Scientist: The target is tail completion protein gp17, from unclassified Duganella.

Target sequence: MTMETLIFDTLRGLVADRVYPGVAPDGVGDAPYITWSIGGGQPVNFVDGSQPSKGNGRLQINVWSKTVMQTALLAQQAETALRGRVELSTTVLTQRFTRVDEVTKRHGTYQFFSCWADIPA

Starting minibinder: SKYYSGANMTLEMPKDATEEEKVAEAKELVDFVEEGLDIKFERVEVEIYSDGKLVTVIVFEGDEVKVTN

The two are predicted to dock like this:
Amino acid sequence: MTMETLIFDTLRGLVADRVYPGVAPDGVGDAPYITWSIGGGQPVNFVDGSQPSKGNGRLQINVWSKTVMQTALLAQQAETALRGRVELSTTVLTQRFTRVDEVTKRHGTYQFFSCWADIPA
Amino acid sequence: SKYYSGANMTLEMPKDATEEEKVAEAKELVDFVEEGLDIKFERVEVEIYSDGKLVTVIVFEGDEVKVTN
Repeated sequence: MTMETLIFDTLRGLVADRVYPGVAPDGVGDAPYITWSIGGGQPVNFVDGSQPSKGNGRLQINVWSKTVMQTALLAQQAETALRGRVELSTTVLTQRFTRVDEVTKRHGTYQFFSCWADIPA
Repeated sequence: SKYYSGANMTLEMPKDATEEEKVAEAKELVDFVEEGLDIKFERVEVEIYSDGKLVTVIVFEGDEVKVTN
């Protein structure tokens, strides 16, 4: 499975499938959701020049909801779920960071992980 | 908000990584996190582990980089 598919499959149960790359679509309403992005990662180079079967990616996970307590709970559940997905070999890179979106009044958390997944053919 | 003016981060690196490699990888991580949060940290501490053991701490503060083994 690719990293994108593993992220979705791992997190979907927490937020009734509201897991989106980048930005959430219009119309989510007050329901909690998760957004993610992938960037960077440690390159893997073999001496013989062959391509590795797994790639490293640095993952940003953001959790959004209307209350600080629900957001904190979901953020902890997201970390637990990512750590439990053995295919990802997740390590936590940072503490959780928090923000409030002053326009929507949503509470957000941001956290960064190192993950591994199969490189698509 | 303001309680995020400093940060702690963690990296796993090979046992044979050089100090220069550790600093470069730590800086790339800090840059990625700062870009993702759209903020600049006043001080960042990056803990580097090899084989599950803490081997190096790198502190970025202003223009300074301090390395502790």

Colleague: Every structure and outcome here is a model's prediction rather than a measurement.

Scientist: Would a binder with E12T, E25L, L37K and D38Q be a stronger or a weaker candidate?

Colleague: Much weaker, by prediction, with no reliable pose. Helix residue L37 loses the hydrocarbon side chain that lies against target F97, Y110 and F112, and E25 can no longer form a salt bridge with target R58. Either could matter, as lysine generally suits an aromatic patch less well than leucine.

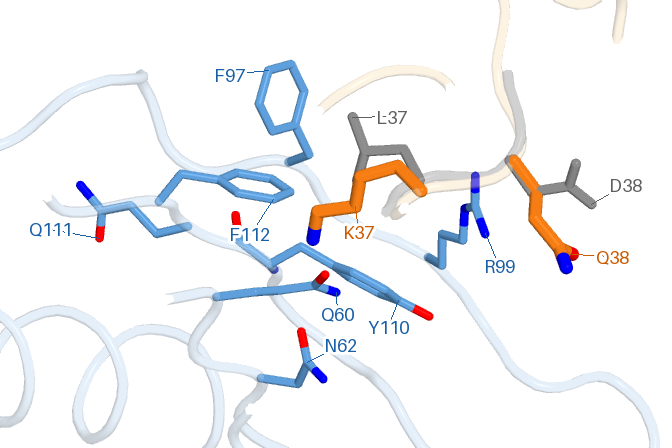
L37K and D38Q on the earlier pose near target F97, R99, Y110 and F112, with old side chains gray, new ones orange and target residues blue. These views use one predicted model apiece and draw its polar contacts as dashes; only those that persist from model to model count as bonds in the text.

Scientist: True or false: N8H, M13S, F32M and L37K weaken binding.

Colleague: True, predicted binding falls sharply and the placement becomes uncertain. L37K recurs, and the helix also gives up the F32 ring that covers target G39, R58 and F112. The hydrophobic face probably suffers.

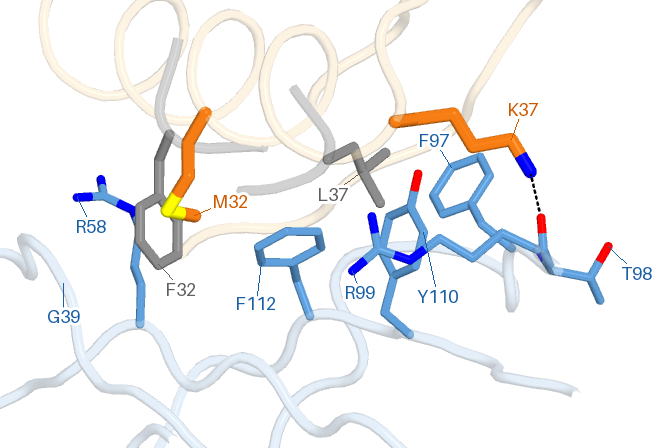
L37K and F32M near target G39, R58, F97 and F112.

Scientist: Do Y3T, M9I, T10F and V33M compromise recognition?

Colleague: Yes, severely in the prediction, which settles on no pose. In the starting design, our template so far, M9 and V33 touch target T94, while T10 pairs its backbone with target L93. Reshaping these side chains may disturb that strand pairing.

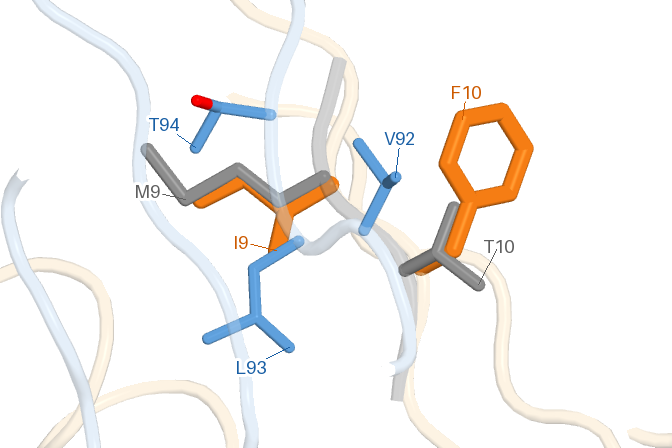
T10F and M9I on the earlier pose beside target V92, L93 and T94.

Scientist: Are K2R, E19T and E28D an upgrade over the template?

Colleague: Yes, a predicted upgrade, and this becomes the template. The contacts don't explain it: binder positions 2 and 19 have no consistent partner, and position 28 only grazes target R58 before and after.

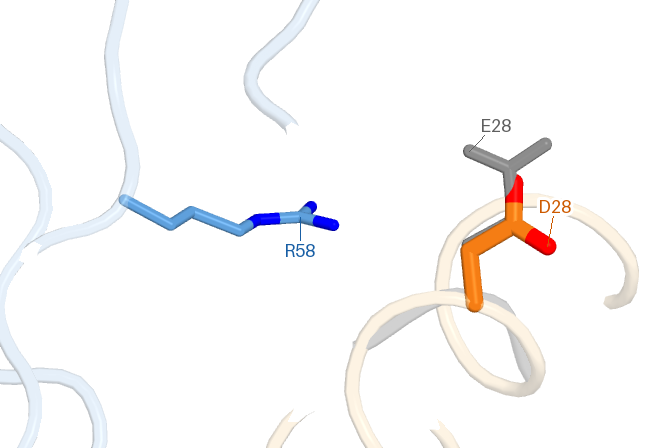
E28D beside target R58.

Scientist: What affinity change is expected for G36R?

Colleague: An increase, so it is carried forward. This helix glycine hardly reaches the target, whereas arginine hydrogen-bonds to target S37 and Q60 and rests on F112. Its long stem and polar tip seem to suit that mixed surface. Binder N8 also gains backbone pairing with target Q95, D28 a salt bridge with target R58, and V33 contact with target F97.

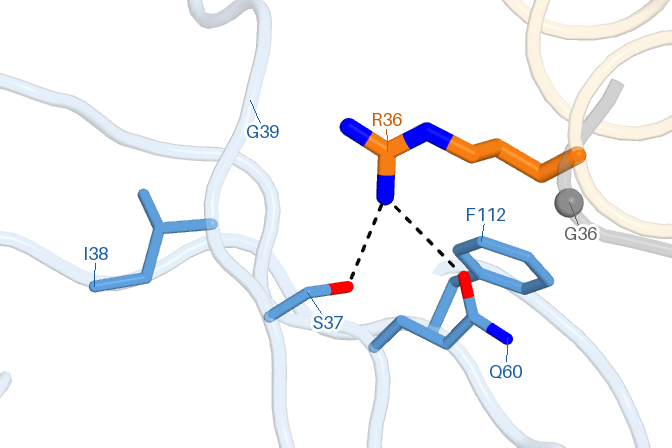
G36R near target S37, Q60 and F112.

Scientist: What consequence do N8V, M9L, L11M and L29F have?

Colleague: Modelled binding becomes far weaker, without a dependable pose. Three substitutions alter the second strand, which runs along target L93 to Q95, and the other enlarges a helix residue against target R58 and L93. Crowding is plausible, but no single cause stands out.

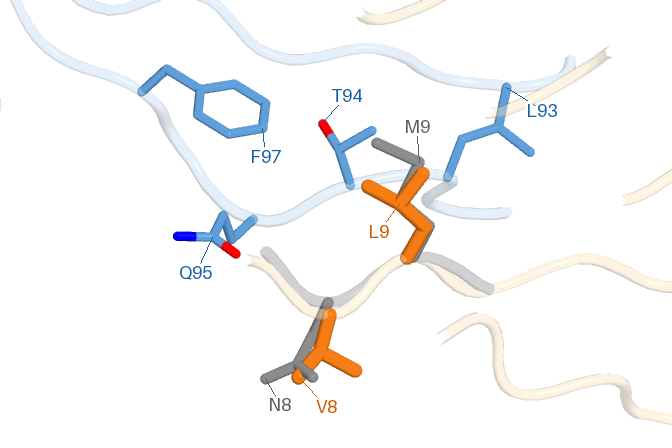
N8V and M9L on the earlier pose along target L93, T94, Q95 and F97.

Scientist: Is the D28E candidate stronger or weaker?

Colleague: Weaker, the model suggests. Glutamate keeps the salt bridge with target R58, but binder E25 loses its own. The shorter aspartate may simply fit better beside that arginine.

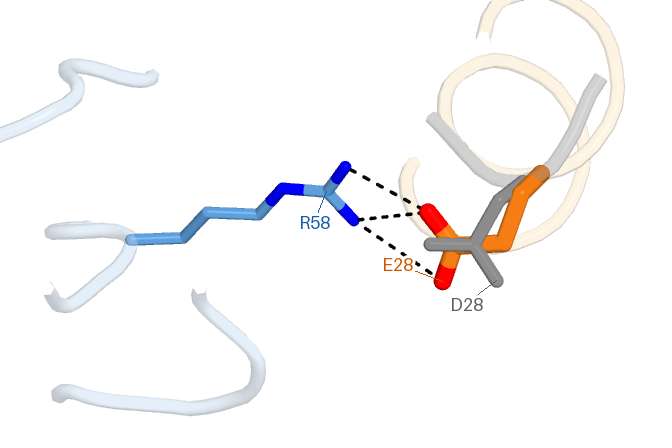
D28E next to target R58.

Scientist: True or false: N8Q, E25R and D28A make a weaker binder.

Colleague: True, far weaker as computed, with no convincing pose. Both helix acids paired with target R58 disappear, and one turns positive, so repulsion may replace attraction. N8Q also changes a residue bonded to target Q95.

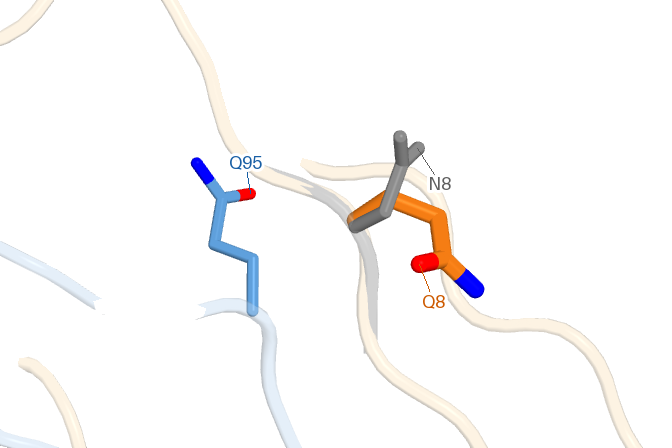
N8Q on the earlier pose beside target Q95.

Scientist: Is recognition compromised by A7L, L11M and F32W?

Colleague: Yes, heavily, according to the prediction. Binder L7 still meets target F97, W32 keeps phenylalanine's partners, and M11 brushes target Q42 instead of L93. Despite a new bond from T10 to target V92, N8 loses its bonds to target Q95 and V33 leaves target F97. Extra bulk may displace the strand.

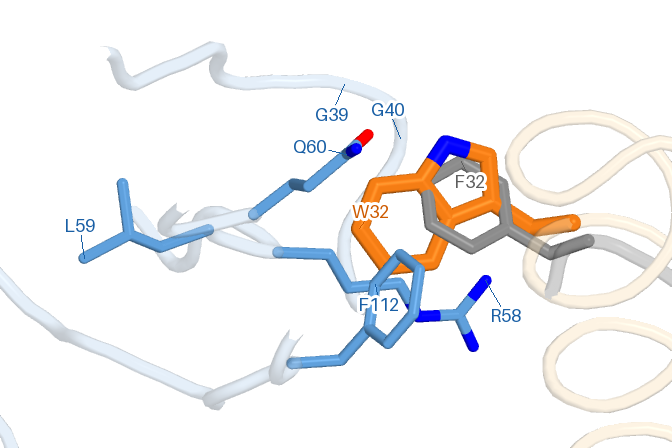
F32W against target G39, R58 and F112.

Scientist: Do N8H, D28H and R36T upgrade the template?

Colleague: No, they are a large predicted downgrade, leaving the pose unresolved. Histidine lacks the negative charge D28 offers target R58, and threonine is probably too short to bridge target S37 and Q60 as R36 does.

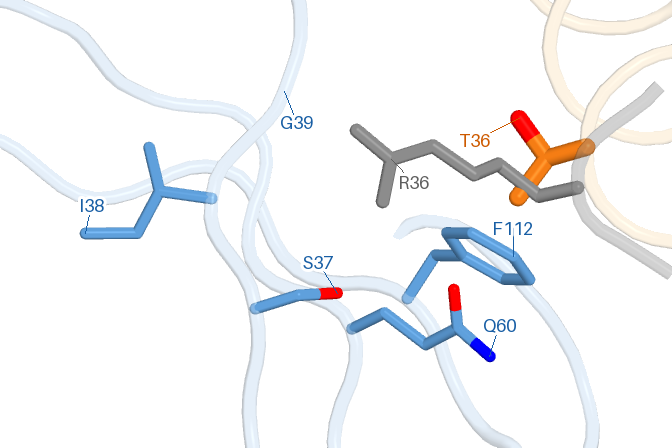
R36T near target S37, Q60 and F112.

Scientist: How should affinity change with Y3V, Y4E, S5D and T10S?

Colleague: It is predicted to increase, giving a new template. Binder S10 preserves the backbone bond to target L93, positions 3 and 5 still make no lasting contact, and position 4 actually loses its packing on target F97. That leaves the gain unexplained, but shows the tyrosine is dispensable here.

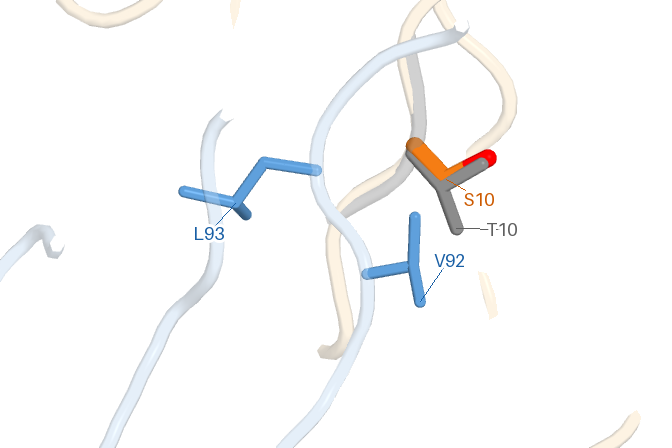
T10S beside target V92 and L93.

Scientist: What do E25S, F32E and V33L do to binding?

Colleague: It becomes much weaker in the model, and no pose is trustworthy. F32E puts a charge where a ring meets target G39, R58 and F112, likely a costly exchange. V33L also enlarges a residue against target F97 and F112, and E25S replaces a hydrogen-bond partner of target Q42.

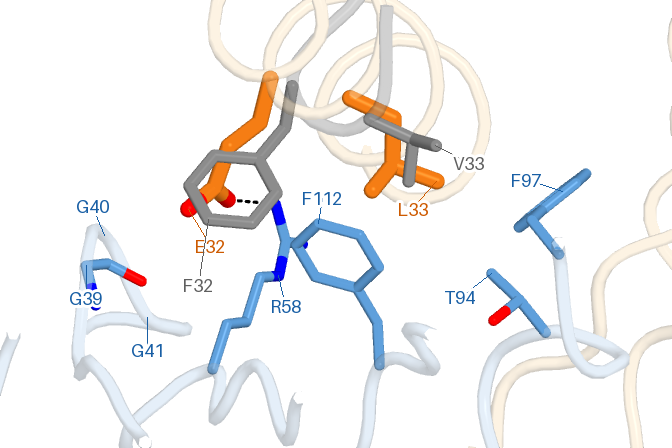
F32E and V33L near target G39, R58, F97 and F112.

Scientist: Would E12D, I39V, E45V and E47K give a stronger or a weaker candidate?

Colleague: Stronger, by prediction, and it takes over as template. Binder D12 now skims target T91, position 39 still just reaches target R99, and positions 45 and 47 have no stable partners. N8 adds a hydrogen bond to target Q95, which may help, though no one substitution can take credit.

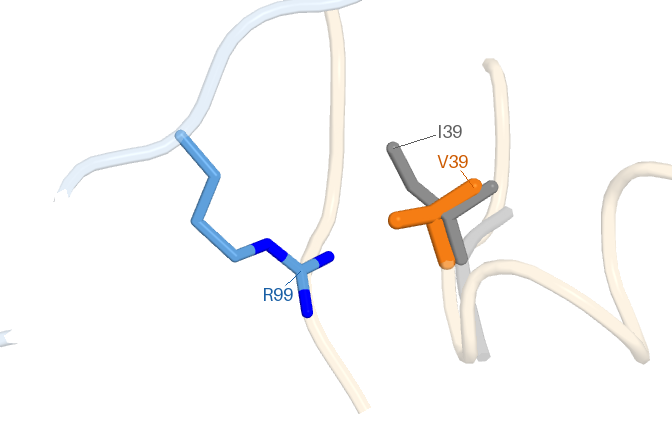
I39V beside target R99.

Scientist: True or false: A7K, M9W, L29I and F32T weaken binding.

Colleague: True, the predicted loss is large. Binder K7 and W9 bond to target Q95, and T32 to target R58. But N8 loses its bonds to target Q95, and the close packing at helix positions 29 and 32 fades. New polar contacts apparently cannot compensate.

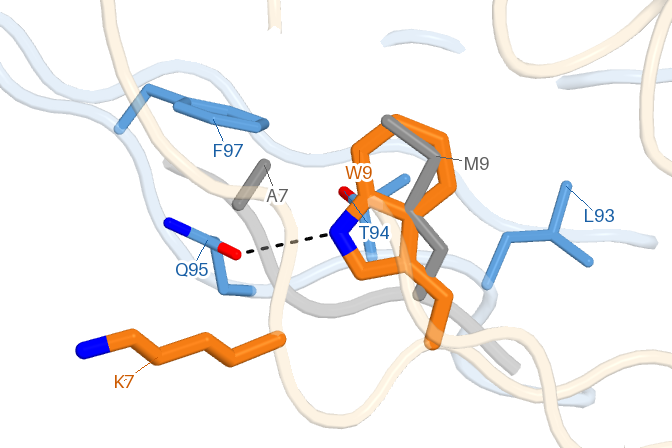
M9W and A7K near target T94, Q95 and F97.

Scientist: Do R2K, D28F, V33L and L37S compromise recognition?

Colleague: Yes, predicted recognition drops steeply, with no clear pose. Binder position 28 loses its charge opposite target R58, and small, polar serine probably cannot replace L37 against target F97, Y110 and F112.

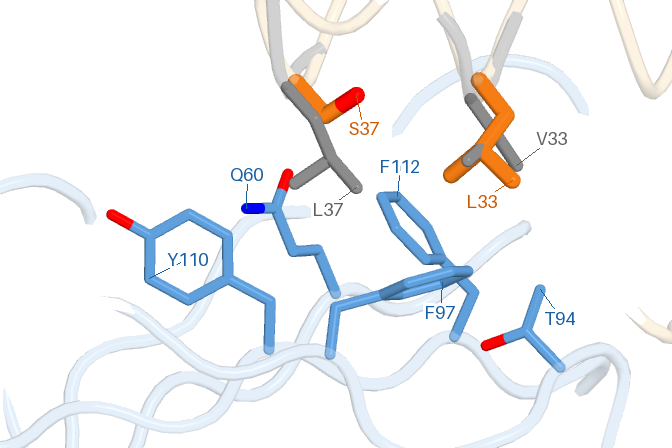
L37S and V33L on the earlier pose near target F97, Y110 and F112.

Scientist: Are R2W, A7G, L29F and F32Y an upgrade?

Colleague: No, a computed downgrade. Binder W2 replaces a like-charge encounter with packing on target R99, and F29 additionally reaches target T94. However, G7 leaves target F97, Y32 leaves target R58, and the salt bridge shifts from binder D28 to E25. The losses seem to outweigh the gains.

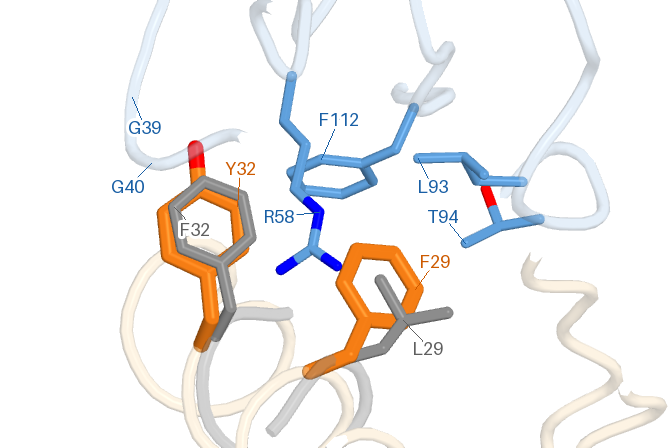
F32Y and L29F near target G39, R58, L93 and F112.

Scientist: What is the expected affinity change for R2H, V3E, S10T and R36G?

Colleague: A decrease. Glycine gives up arginine's bond to target S37 and its packing on F112. Binder T10 still pairs with target L93, but N8's backbone pairing and D28's salt bridge vanish, although E25 regains one. This fits the earlier benefit of G36R without isolating it.

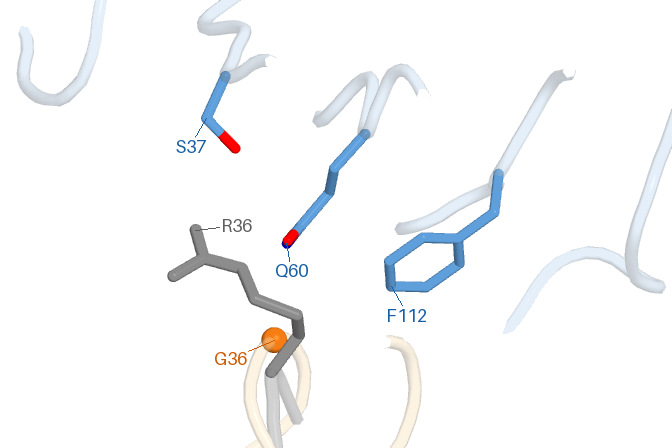
R36G near target S37, Q60 and F112.

Scientist: What follows from S10V, E25H, L29Q and R36H?

Colleague: Far weaker predicted binding, with the placement in doubt. Glutamine brings a polar group where binder L29 meets target L93 and R58, and histidine lacks R36's reach toward target S37. Both could contribute.

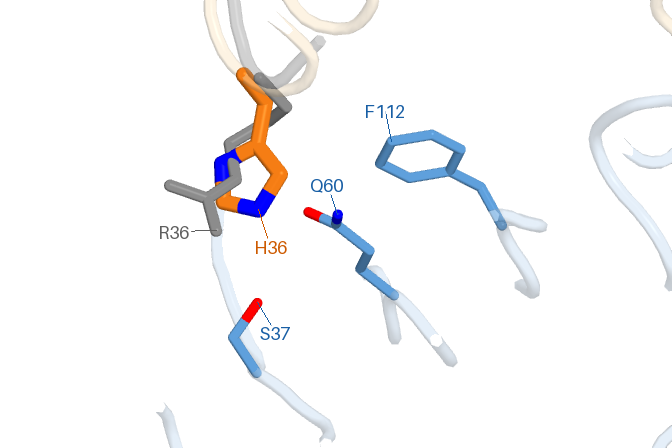
R36H on the earlier pose near target S37, Q60 and F112.

Scientist: Do L29Q, V33W, R36L and F41W make a stronger or a weaker candidate?

Colleague: Much weaker, the model indicates, again without a credible pose. Tryptophans may overcrowd target F97, which binder V33 and F41 already touch, while leucine's side chain cannot hydrogen-bond to target S37.

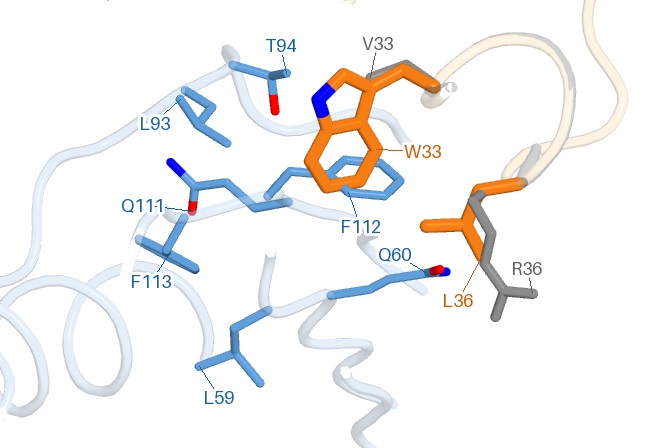
V33W and R36L on the earlier pose near target Q60, T94 and F112.

Scientist: Which design is best overall?

Colleague: The template completed by E12D, I39V, E45V and E47K, which also carries K2R, Y3V, Y4E, S5D, T10S, E19T, E28D and G36R. It is predicted to bind far better than the start, with a confidently modelled interface.

Final sequence: SRVEDGANMSLDMPKDATTEEKVAEAKDLVDFVEERLDVKFERVVVKIYSDGKLVTVIVFEGDEVKVTN

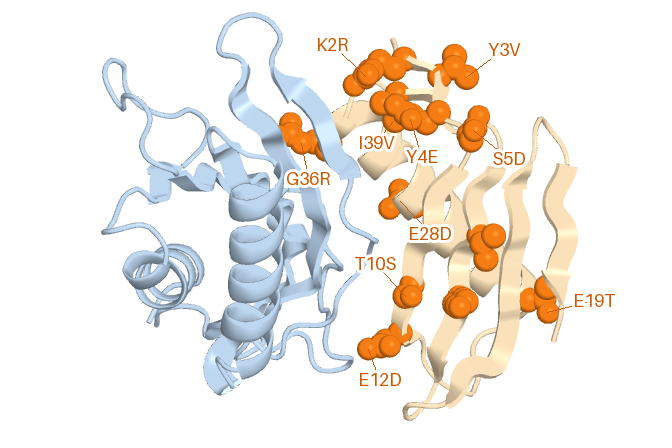
The final complex, with the target pale blue, the binder pale orange and side chains that differ from the start as orange spheres.

Scientist: What does this target want from a binder?

Colleague: The predictions favor a strand and a helix working together. On the binder's strand, N8 and S10 pair their backbones with target Q95 and L93, while M9 meets target T94 and small A7 meets target F97. On the helix, L29, F32, V33 and L37 form a hydrophobic face across target G39, R58, L93, F97, Y110 and F112, supported by binder F41.

The best-isolated preferences are arginine over glycine at binder position 36, reaching target S37 and F112, and aspartate over glutamate at 28, facing target R58. More tentatively, since these changes come in groups, the predictions favor avoiding polar or bulkier residues on the hydrophobic face, removal of the acid opposite target R58, and substitutions that unsettle the strand pairing.